# Mutating a minibinder against D,D-heptose 1,7-bisphosphate phosphatase

The target is bacterial D,D-heptose 1,7-bisphosphate phosphatase.

Target sequence: MTSQRPALFLDRDGVINVDKGYVSQVADFEWIEGAAKTIAAFKARGWFVFVVTNQSGIARDYYSEHDMHTLHEWMQERLAEQGAAIDRIYYCPYHDEGENPRYRRDSFDRKPKPGMLLKAMADFPVKRESSFLIGDKQTDIDAAKAAGVAGFLFNGGDLFQFAEWTLAGFEEGNRG

Starting binder: QDEDEAIQQAVNALYAIENGRPRFSRSDLVSLVAKLKRAVRRDGMSPEEAVDRYAPDWPDEDKENLLLVVRVFAR

Predicted starting complex, target first:
């Protein structure tokens, strides 16, 4: 039996990088304060760290899957330099109103549906009850709830301070 | 408590995905997921065996989504 570990699920836009709308290029990618430090700290505790991100810009033909993967490879390299490599990035390129018919569908992976979180927990030995999500939108919180994962709303500022405060409160509640 | 509520929300998401035209009621989905959960936990079926047995005629994509729910919540 594989031992289970808690997971931190992170949205990308508005949590790891500043949300500027359809961020797909390195030149537009601006780090949220404390993002790399947060990931490193949770990895050092033995948590999995996952990204779960809606990427409907692909369905809208604003950028390609290749553009997104190139950005994510760059992001992971910067994080890895700080011991903060993400265990896996899950993305949904679909939107039911997308201009690109290849990506026009109502996908189970698109938040607030739980598909990306469920995939992570099927792929890795996640201790679901000890895991939580940080997102900046209600759709993130709803996706977490549907996956049986606690969700916490980040309203800006230093992600590390928010995540550490959230962890302390979450672990206190779970002891009860 | 939270698991039952989470299963309810996951079932709602499965229901909404069926091309806007549900082929079965929400109560049928709740019953199906409960049956699949028992098959895995009590009867020792793999999630794949359970889905193939109790949802054999579902389209492949819908089976994959159902399988994700079963793998996580029947664990």
């Amino acid at each position: 039996m594989t031992s289970q570990r808690p997971a931190l699920f992170l949205d990308r836009d508005g949590v790891i990088n500043v949300d500027k709308g359809y961020v797909s290029q390195v030149a537009d990618f601006e780090w949220i304060e404390g993002a790399a430090k947060t990931i490193a700290a949770f990895k050092a505790r033995g948590w999995f760290v996952f990204v779960v991100t809606n990427q409907s810009g692909i369905a809208r033909d604003y950028y390609s899957e290749h553009d997104m993967h190139t950005l994510h490879e760059w992001m992971q390299e910067r994080l890895a330099e700080q011991g903060a490599a993400i265990d896996r990035i899950y993305y949904c390129p679909y939107h039911d109103e997308g201009e690109n018919p290849r990506y026009r569908r109502d996908s189970f992976d698109r938040k607030p549906k739980p598909g990306m979180l469920l995939k992570a927990m099927a792929d890795f030995p996640v201790k679901r009850e000890s895991s939580f999500l940080i997102g900046d939108k209600q759709t993130d919180i709803d996706a977490a709830k549907a996956a049986g994962v606690a969700g916490f709303l980040f309203n800006g500022g230093d992600l590390f301070q928010f995540a550490e405060w959230t962890l302390a409160g979450f672990e206190e509640g779970n002891r009860g | 408590q939270d698991e039952d509520e989470a299963i309810q929300q996951a079932v709602n998401a499965l229901y909404a995905i069926e091309n806007g035209r549900p082929r079965f009621s929400r109560s049928d989905l709740v019953s199906l997921v409960a049956k699949l959960k028992r098959a895995v936990r009590r009867d020792g079926m793999s999630p794949e065996e359970a889905v193939d047995r109790y949802a054999p005629d579902w389209p492949d994509e819908d089976k994959e989504n159902l399988l994700l729910v079963v793998r996580v919540f029947a664990r």

No experiment stands behind these structures or binding outcomes; all are computed predictions.

## A6S/A13L/I17V/E49R

In the starting binder, the first parent, Ala13 and Ile17 of helix 1 lie against target Phe108 and Lys113. Ala6 only grazes the target, and Glu49 in helix 3 makes no lasting contact. In our computational screen, these mutations are predicted to weaken binding greatly.

Leu13 meets target Pro114, Leu118 and Ala146 instead, Val17 loses contact, and binder Glu3 loses its salt bridge to target Arg128. Leucine may be too bulky to let helix 1 sit as before.

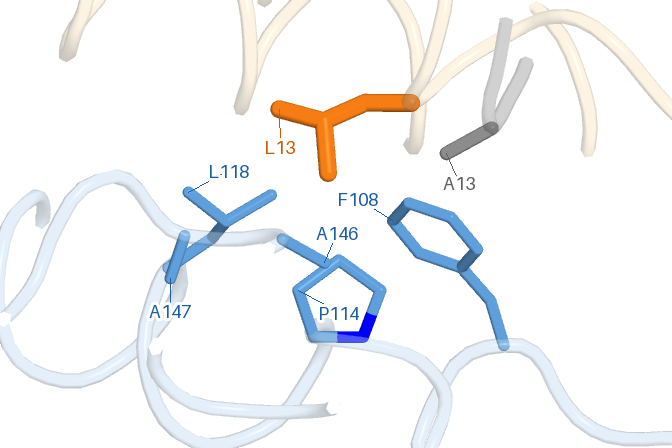
A13L, with the old binder laid onto the new pose, shows the old side chain in gray, the new in orange, and target Phe108, Pro114, Leu118 and Ala146 in blue. Throughout, dashed lines are the polar contacts of just the one model drawn; only those that persist from model to model count as bonds in the text.

## A16K/N65W/R75S

Binder Ala16 brushes target Asp106, Asn65 in helix 4 rests on target Phe108, and the terminal Arg75 hydrogen-bonds to the target backbone at Met121 and Val126. The variant is predicted to engage the target far less strongly than the parent.

It cannot be placed reliably, so its contacts are unknown. Serine is probably too short to replace the arginine's hydrogen bonds.

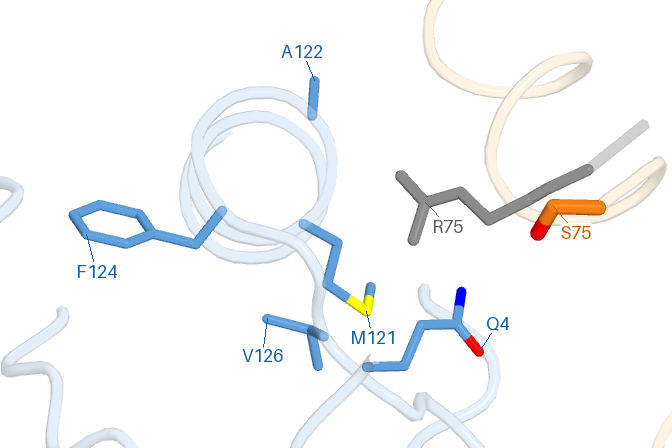
R75S is shown with target Met121, Phe124 and Val126.

## E5L/N65T/V72A/R75E

Binder Glu5 in helix 1 pairs with target Lys145, and Val72 in helix 4 covers target Leu118 and Met121. Asn65 and Arg75 hold target Phe108 and the target backbone, respectively. The predicted annotation is strongly affinity-reducing.

No dependable complex emerges. Removing a salt bridge, trimming a hydrophobic contact and replacing a hydrogen-bond donor with an acceptor could each contribute.

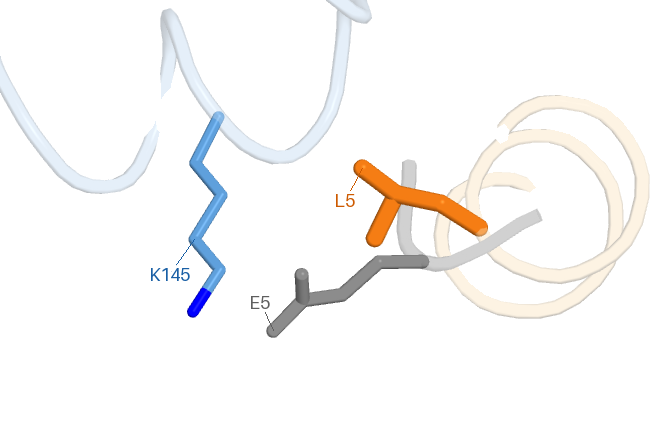
E5L is shown with target Lys145, with the variant laid onto the parent's pose.

## E3D/Q9L/I17V/L68D

On helix 1, Glu3 pairs with target Arg128, Gln9 lies against target Lys145 and Ala146, and Ile17 meets target Ser107, Phe108 and Lys113. Leu68 in helix 4 touches target Leu118 and Lys119. Predicted affinity shows a steep decline from the parent.

The binder shifts, Asp3 and Val17 disengage, and Leu9 makes only glancing contact. Asp68 forms a salt bridge with target Lys119 but leaves Leu118 and approaches the like-charged Asp109. The new ion pair seems a poor trade for hydrophobic contact.

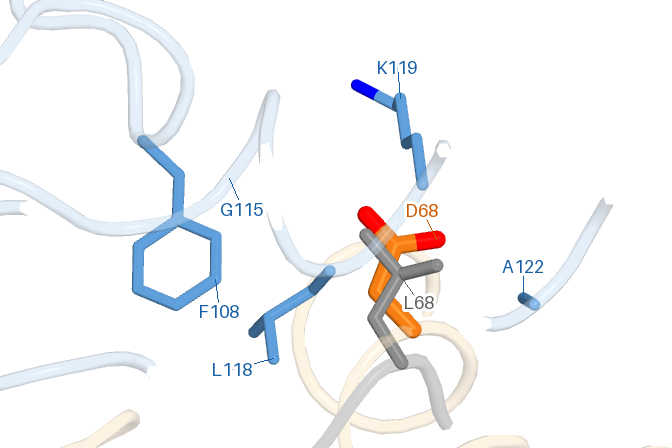
L68D is shown with target Phe108, Leu118 and Lys119.

## E3D/E5L/A13L/I17V

All four positions lie on helix 1, where Glu3 and Glu5 pair with target Arg128 and Lys145, and Ala13 and Ile17 share target Phe108 and Lys113. Relative to the parent, the mutations greatly weaken the modelled association.

Both salt bridges vanish, and Val17 keeps only target Phe108. Leu13 again sits by target Pro114, Leu118 and Ala146, suggesting that it cannot fit where alanine does.

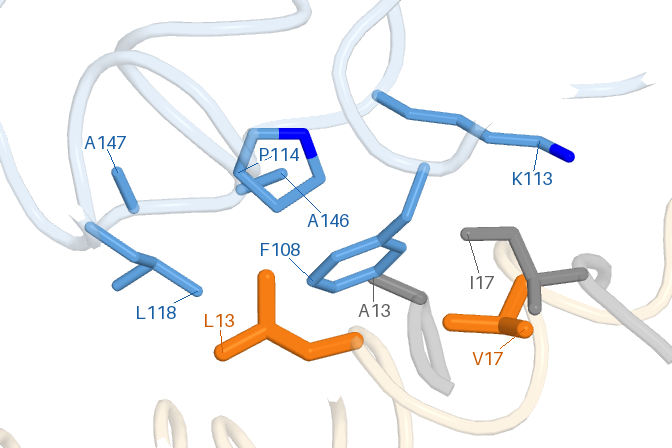
A13L and I17V are shown with target Phe108, Lys113, Pro114 and Leu118, with the old binder laid onto the new pose.

## Q9L/A34L/V69I

Binder Gln9 touches target Lys145 and Ala146, Val69 in helix 4 just reaches target Phe108 and Leu118, and Ala34 in helix 2 is off the interface. With these mutations, the binder is expected to bind far more strongly, and it becomes the parent.

Leu9 offers the same partners a nonpolar surface, which may suit the alanine and the lysine's aliphatic stem. Ile69 settles against target Phe108, while Leu34 stays out of contact. Binder Leu14 loses target Phe108, and Arg75 loses its bond to target Val126. No single mutation can be credited.

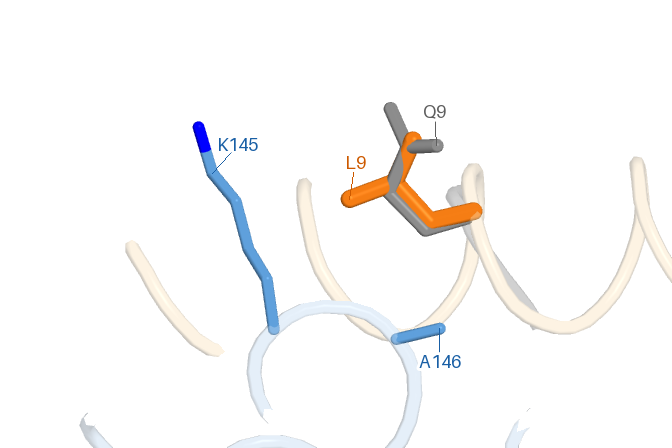
Q9L is shown with target Lys145 and Ala146.

## E3D/K37I/R75Q

Binder Glu3 pairs with target Arg128, Arg75 bonds to the backbone of target Met121, and Lys37 in helix 2 has no target partner. The screen predicts much weaker binding.

None of the new residues holds the target, and the binder shifts. Val72 and Phe73 gain contacts, but Glu5 loses its salt bridge and Leu9 its packing. The shorter side chains at 3 and 75 plausibly release anchors at both ends of the chain.

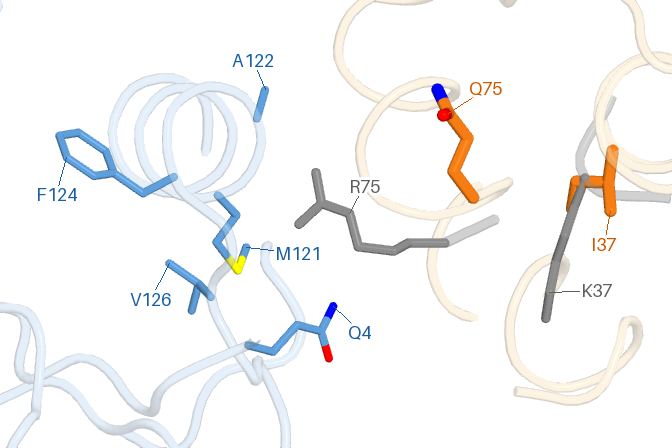
R75Q and K37I are shown with target Met121, Phe124 and Val126.

## I17G/K63R/L68A

Binder Ile17 rests on target Phe108 and Lys113, and Leu68 on target Leu118 and Lys119. Lys63 in helix 4 is off the interface. This variant is predicted to engage the target much less strongly than the parent.

Gly17 merely skims target Asp106, Ala68 retains target Leu118 alone, and Arg63 adds no contact. Lost hydrophobic surface is the likely cost, and glycine may also loosen helix 1.

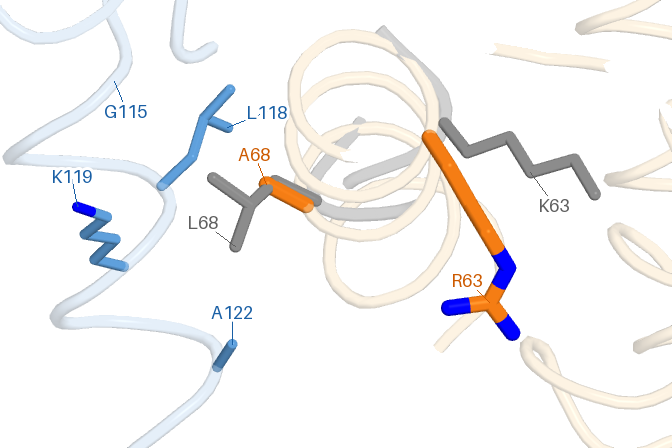
L68A and K63R are shown with target Leu118 and Lys119.

## L9I/N65D/L68R/R75H

Binder Leu9 touches target Lys145 and Ala146, while Asn65, Leu68 and Arg75 meet target Phe108, Leu118 with Lys119, and Met121, respectively. The computed annotation is strongly affinity-reducing.

The binding geometry is too uncertain to read. One suspect is Arg68, which would bring a positive charge beside target Lys119 and the nonpolar Leu118.

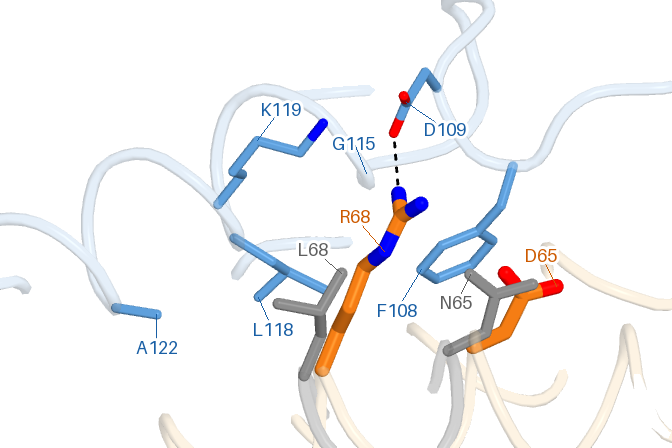
L68R and N65D are shown with target Phe108, Asp109, Leu118 and Lys119.

## E3R/A13E/R75K

Binder Glu3 pairs with target Arg128 but also lies near target Glu129. Ala13 touches target Phe108 and Lys113, and Arg75 bonds to target Met121. Predicted affinity falls far below the parent's.

Arg3 pairs with target Glu129 and faces Arg128, exchanging one repulsion for another. Glu13 touches target Lys113 and Pro114 but leaves Phe108, and Lys75 makes no lasting contact. Positive charge alone seems insufficient to hold the contact at 75.

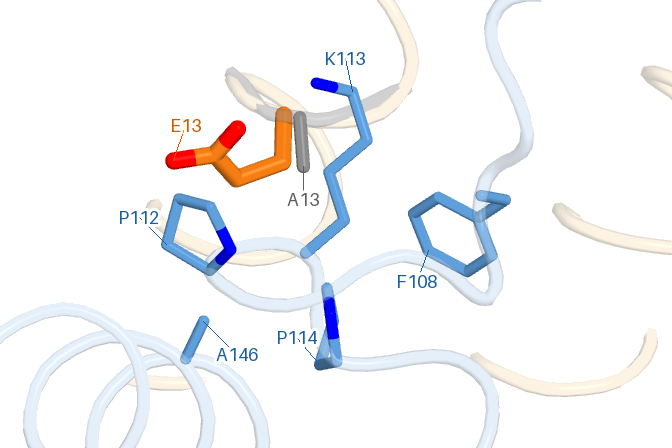
A13E is shown with target Phe108, Lys113 and Pro114.

## L9R/F73L/R75L

Binder Leu9 lies on target Lys145 and Ala146, Phe73 in helix 4 on target Arg128 and Ala147, and Arg75 bonds to target Met121. Relative to the parent, the mutations sharply weaken the predicted association.

Arg9 keeps the same neighbors, but binder Glu5 loses its salt bridge, perhaps disturbed by the added charge. Leu73 trades target Ala147 for Leu118. Leu75, whose side chain cannot donate a hydrogen bond, disengages.

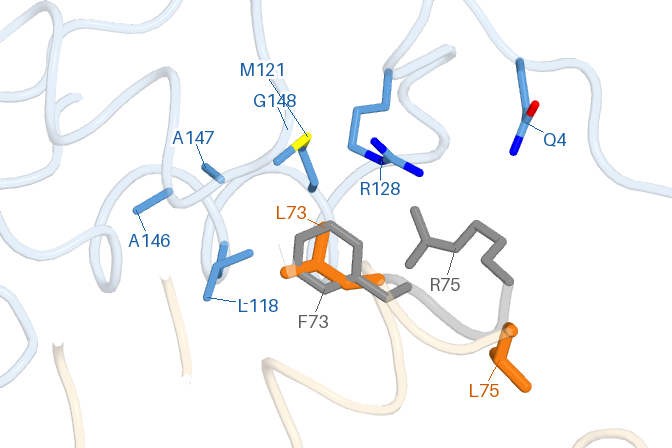
F73L and R75L are shown with target Leu118, Met121, Arg128 and Ala147.

## A16S/I17V/N65H/R75Q

Binder Ala16 brushes target Asp106, Ile17 touches target Phe108 and Lys113, Asn65 shares that phenylalanine, and Arg75 bonds to target Met121. So mutated, the binder is expected to bind less strongly than the parent.

Ser16 stays peripheral, Val17 keeps both partners and adds target Asp106, and His65 retains target Phe108. Gln75 loses the backbone bond, the most visible candidate for the decline.

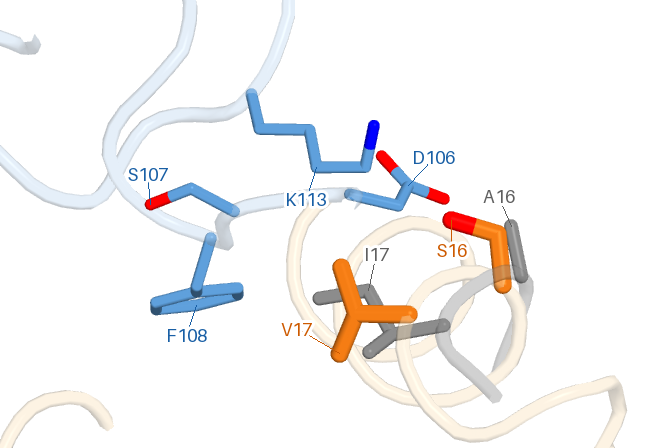
I17V and A16S are shown with target Asp106, Phe108 and Lys113.

## N12D/I17V/P22I/W58F

Of these binder residues, only Ile17 steadily touches the target, at Phe108 and Lys113. Asn12 is in helix 1, and Pro22 and Trp58 are in loops. The screen predicts stronger binding, and this design becomes the parent.

Val17 adds target Asp106, and binder Ala13 gains target Pro114, suggesting a snugger helix 1. The other three mutations make no lasting contact but could act indirectly. I17V also occurs in losing designs, so the contacts leave the cause open.

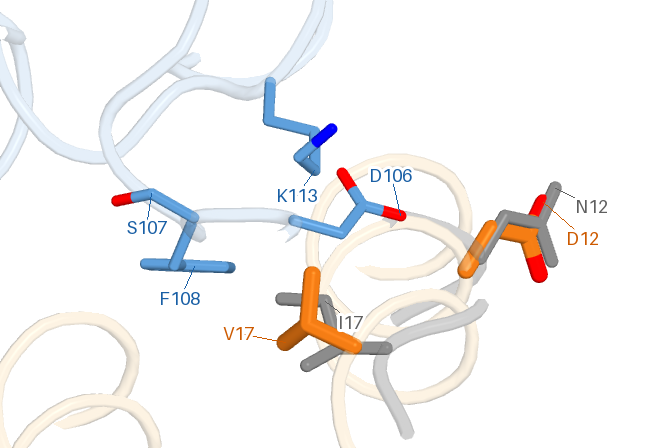
I17V and N12D are shown with target Asp106, Phe108 and Lys113.

## A6F/A10E/L68W/R75W

On helix 1, Ala6 and Ala10 lightly touch the target around Ala146. Binder Leu68 covers target Leu118 and Lys119, and Arg75 now bonds to the target backbone at Met121 and Phe124. The variant is predicted to engage the target far less strongly than the parent.

No trustworthy placement is found. Three large aromatics and a charge may overcrowd a closely fitting face.

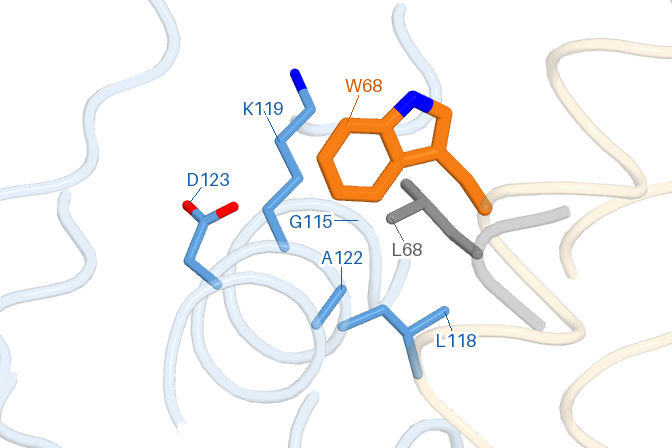
L68W is shown with target Leu118, Lys119 and Ala122, with the variant laid onto the parent's pose.

## Y15I/V17I/V30R/I69V

Binder Val17 touches target Asp106, Phe108 and Lys113, and Ile69 touches target Phe108. Both revert to their starting residues. Tyr15 in helix 1 and Val30 in helix 2 are off the interface. The predicted annotation is roughly affinity-neutral, and the parent is kept.

Ile17 and Val69 retain those partners, and the other two remain out of contact. Binder Leu14 regains target Phe108 as Ala13 loses target Pro114. Positions 17 and 69 appear to accept either branched residue, although opposing effects could cancel.

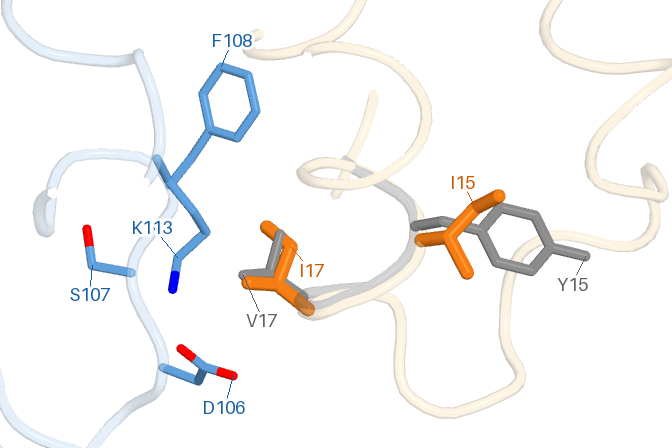
V17I and Y15I are shown with target Asp106, Phe108 and Lys113.

## A6N/N65T/L68Y

Binder Ala6 grazes target Lys145, Ala146 and Gly148, Asn65 touches target Phe108, and Leu68 covers target Leu118 and Lys119. Predicted affinity declines from the parent.

Asn6 hydrogen-bonds to the backbone of target Lys145 and contacts Gly148. Thr65 keeps its partner, and Tyr68 extends to target Ala122. These contacts do not explain the loss, though burying polar groups may cost more than it returns.

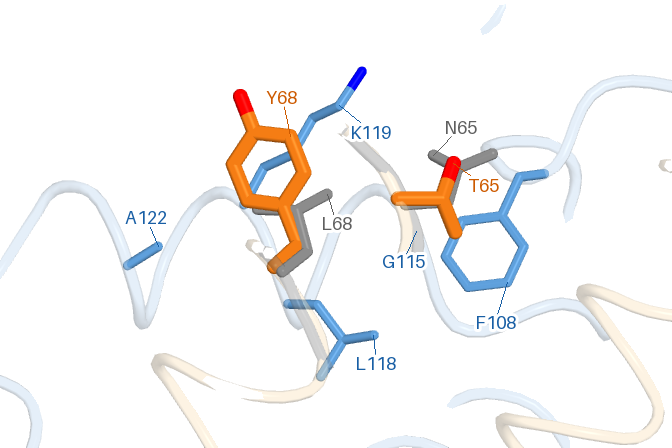
L68Y and N65T are shown with target Phe108, Leu118, Lys119 and Ala122.

## Q9L/N12D/I17V/P22I/A34L/W58F/V69I

The best design combines Q9L/A34L/V69I with N12D/I17V/P22I/W58F. It is predicted to bind far better than the starting binder, and its interface is modelled with confidence.

Final binder: QDEDEAIQLAVDALYAVENGRIRFSRSDLVSLVLKLKRAVRRDGMSPEEAVDRYAPDFPDEDKENLLLIVRVFAR

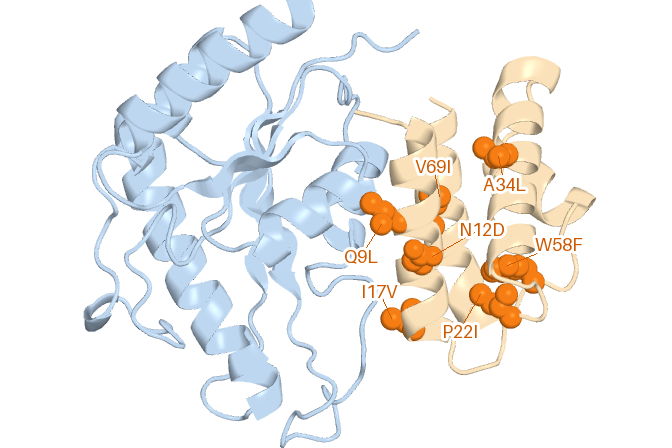
The final complex shows the target in pale blue and the binder in pale orange, with side chains that differ from the start as orange spheres.

## What the target wants

The predictions favor an interface carried by binder helices 1 and 4, with a compact hydrophobic center. On helix 1, this means leucine at 9 against target Lys145 and Ala146, a small alanine at 13, and valine or isoleucine at 17 beside target Phe108 and Lys113. On helix 4, Asn65 and isoleucine or valine at 69 meet target Phe108, Leu68 and Val72 cover the target's Leu118 patch, and Phe73 lies against target Arg128 and Ala147.

Around that center, the predictions favor long charged side chains: glutamates at 3 and 5 for target Arg128 and Lys145, and arginine at 75 for the target backbone near Met121.

They disfavor shortening Glu3, making position 5 nonpolar, enlarging Ala13, putting glycine at 17, replacing Arg75, or giving position 68 a charged, aromatic or very small side chain. Every design changes several residues at once, so each preference is an inference from mutations made together.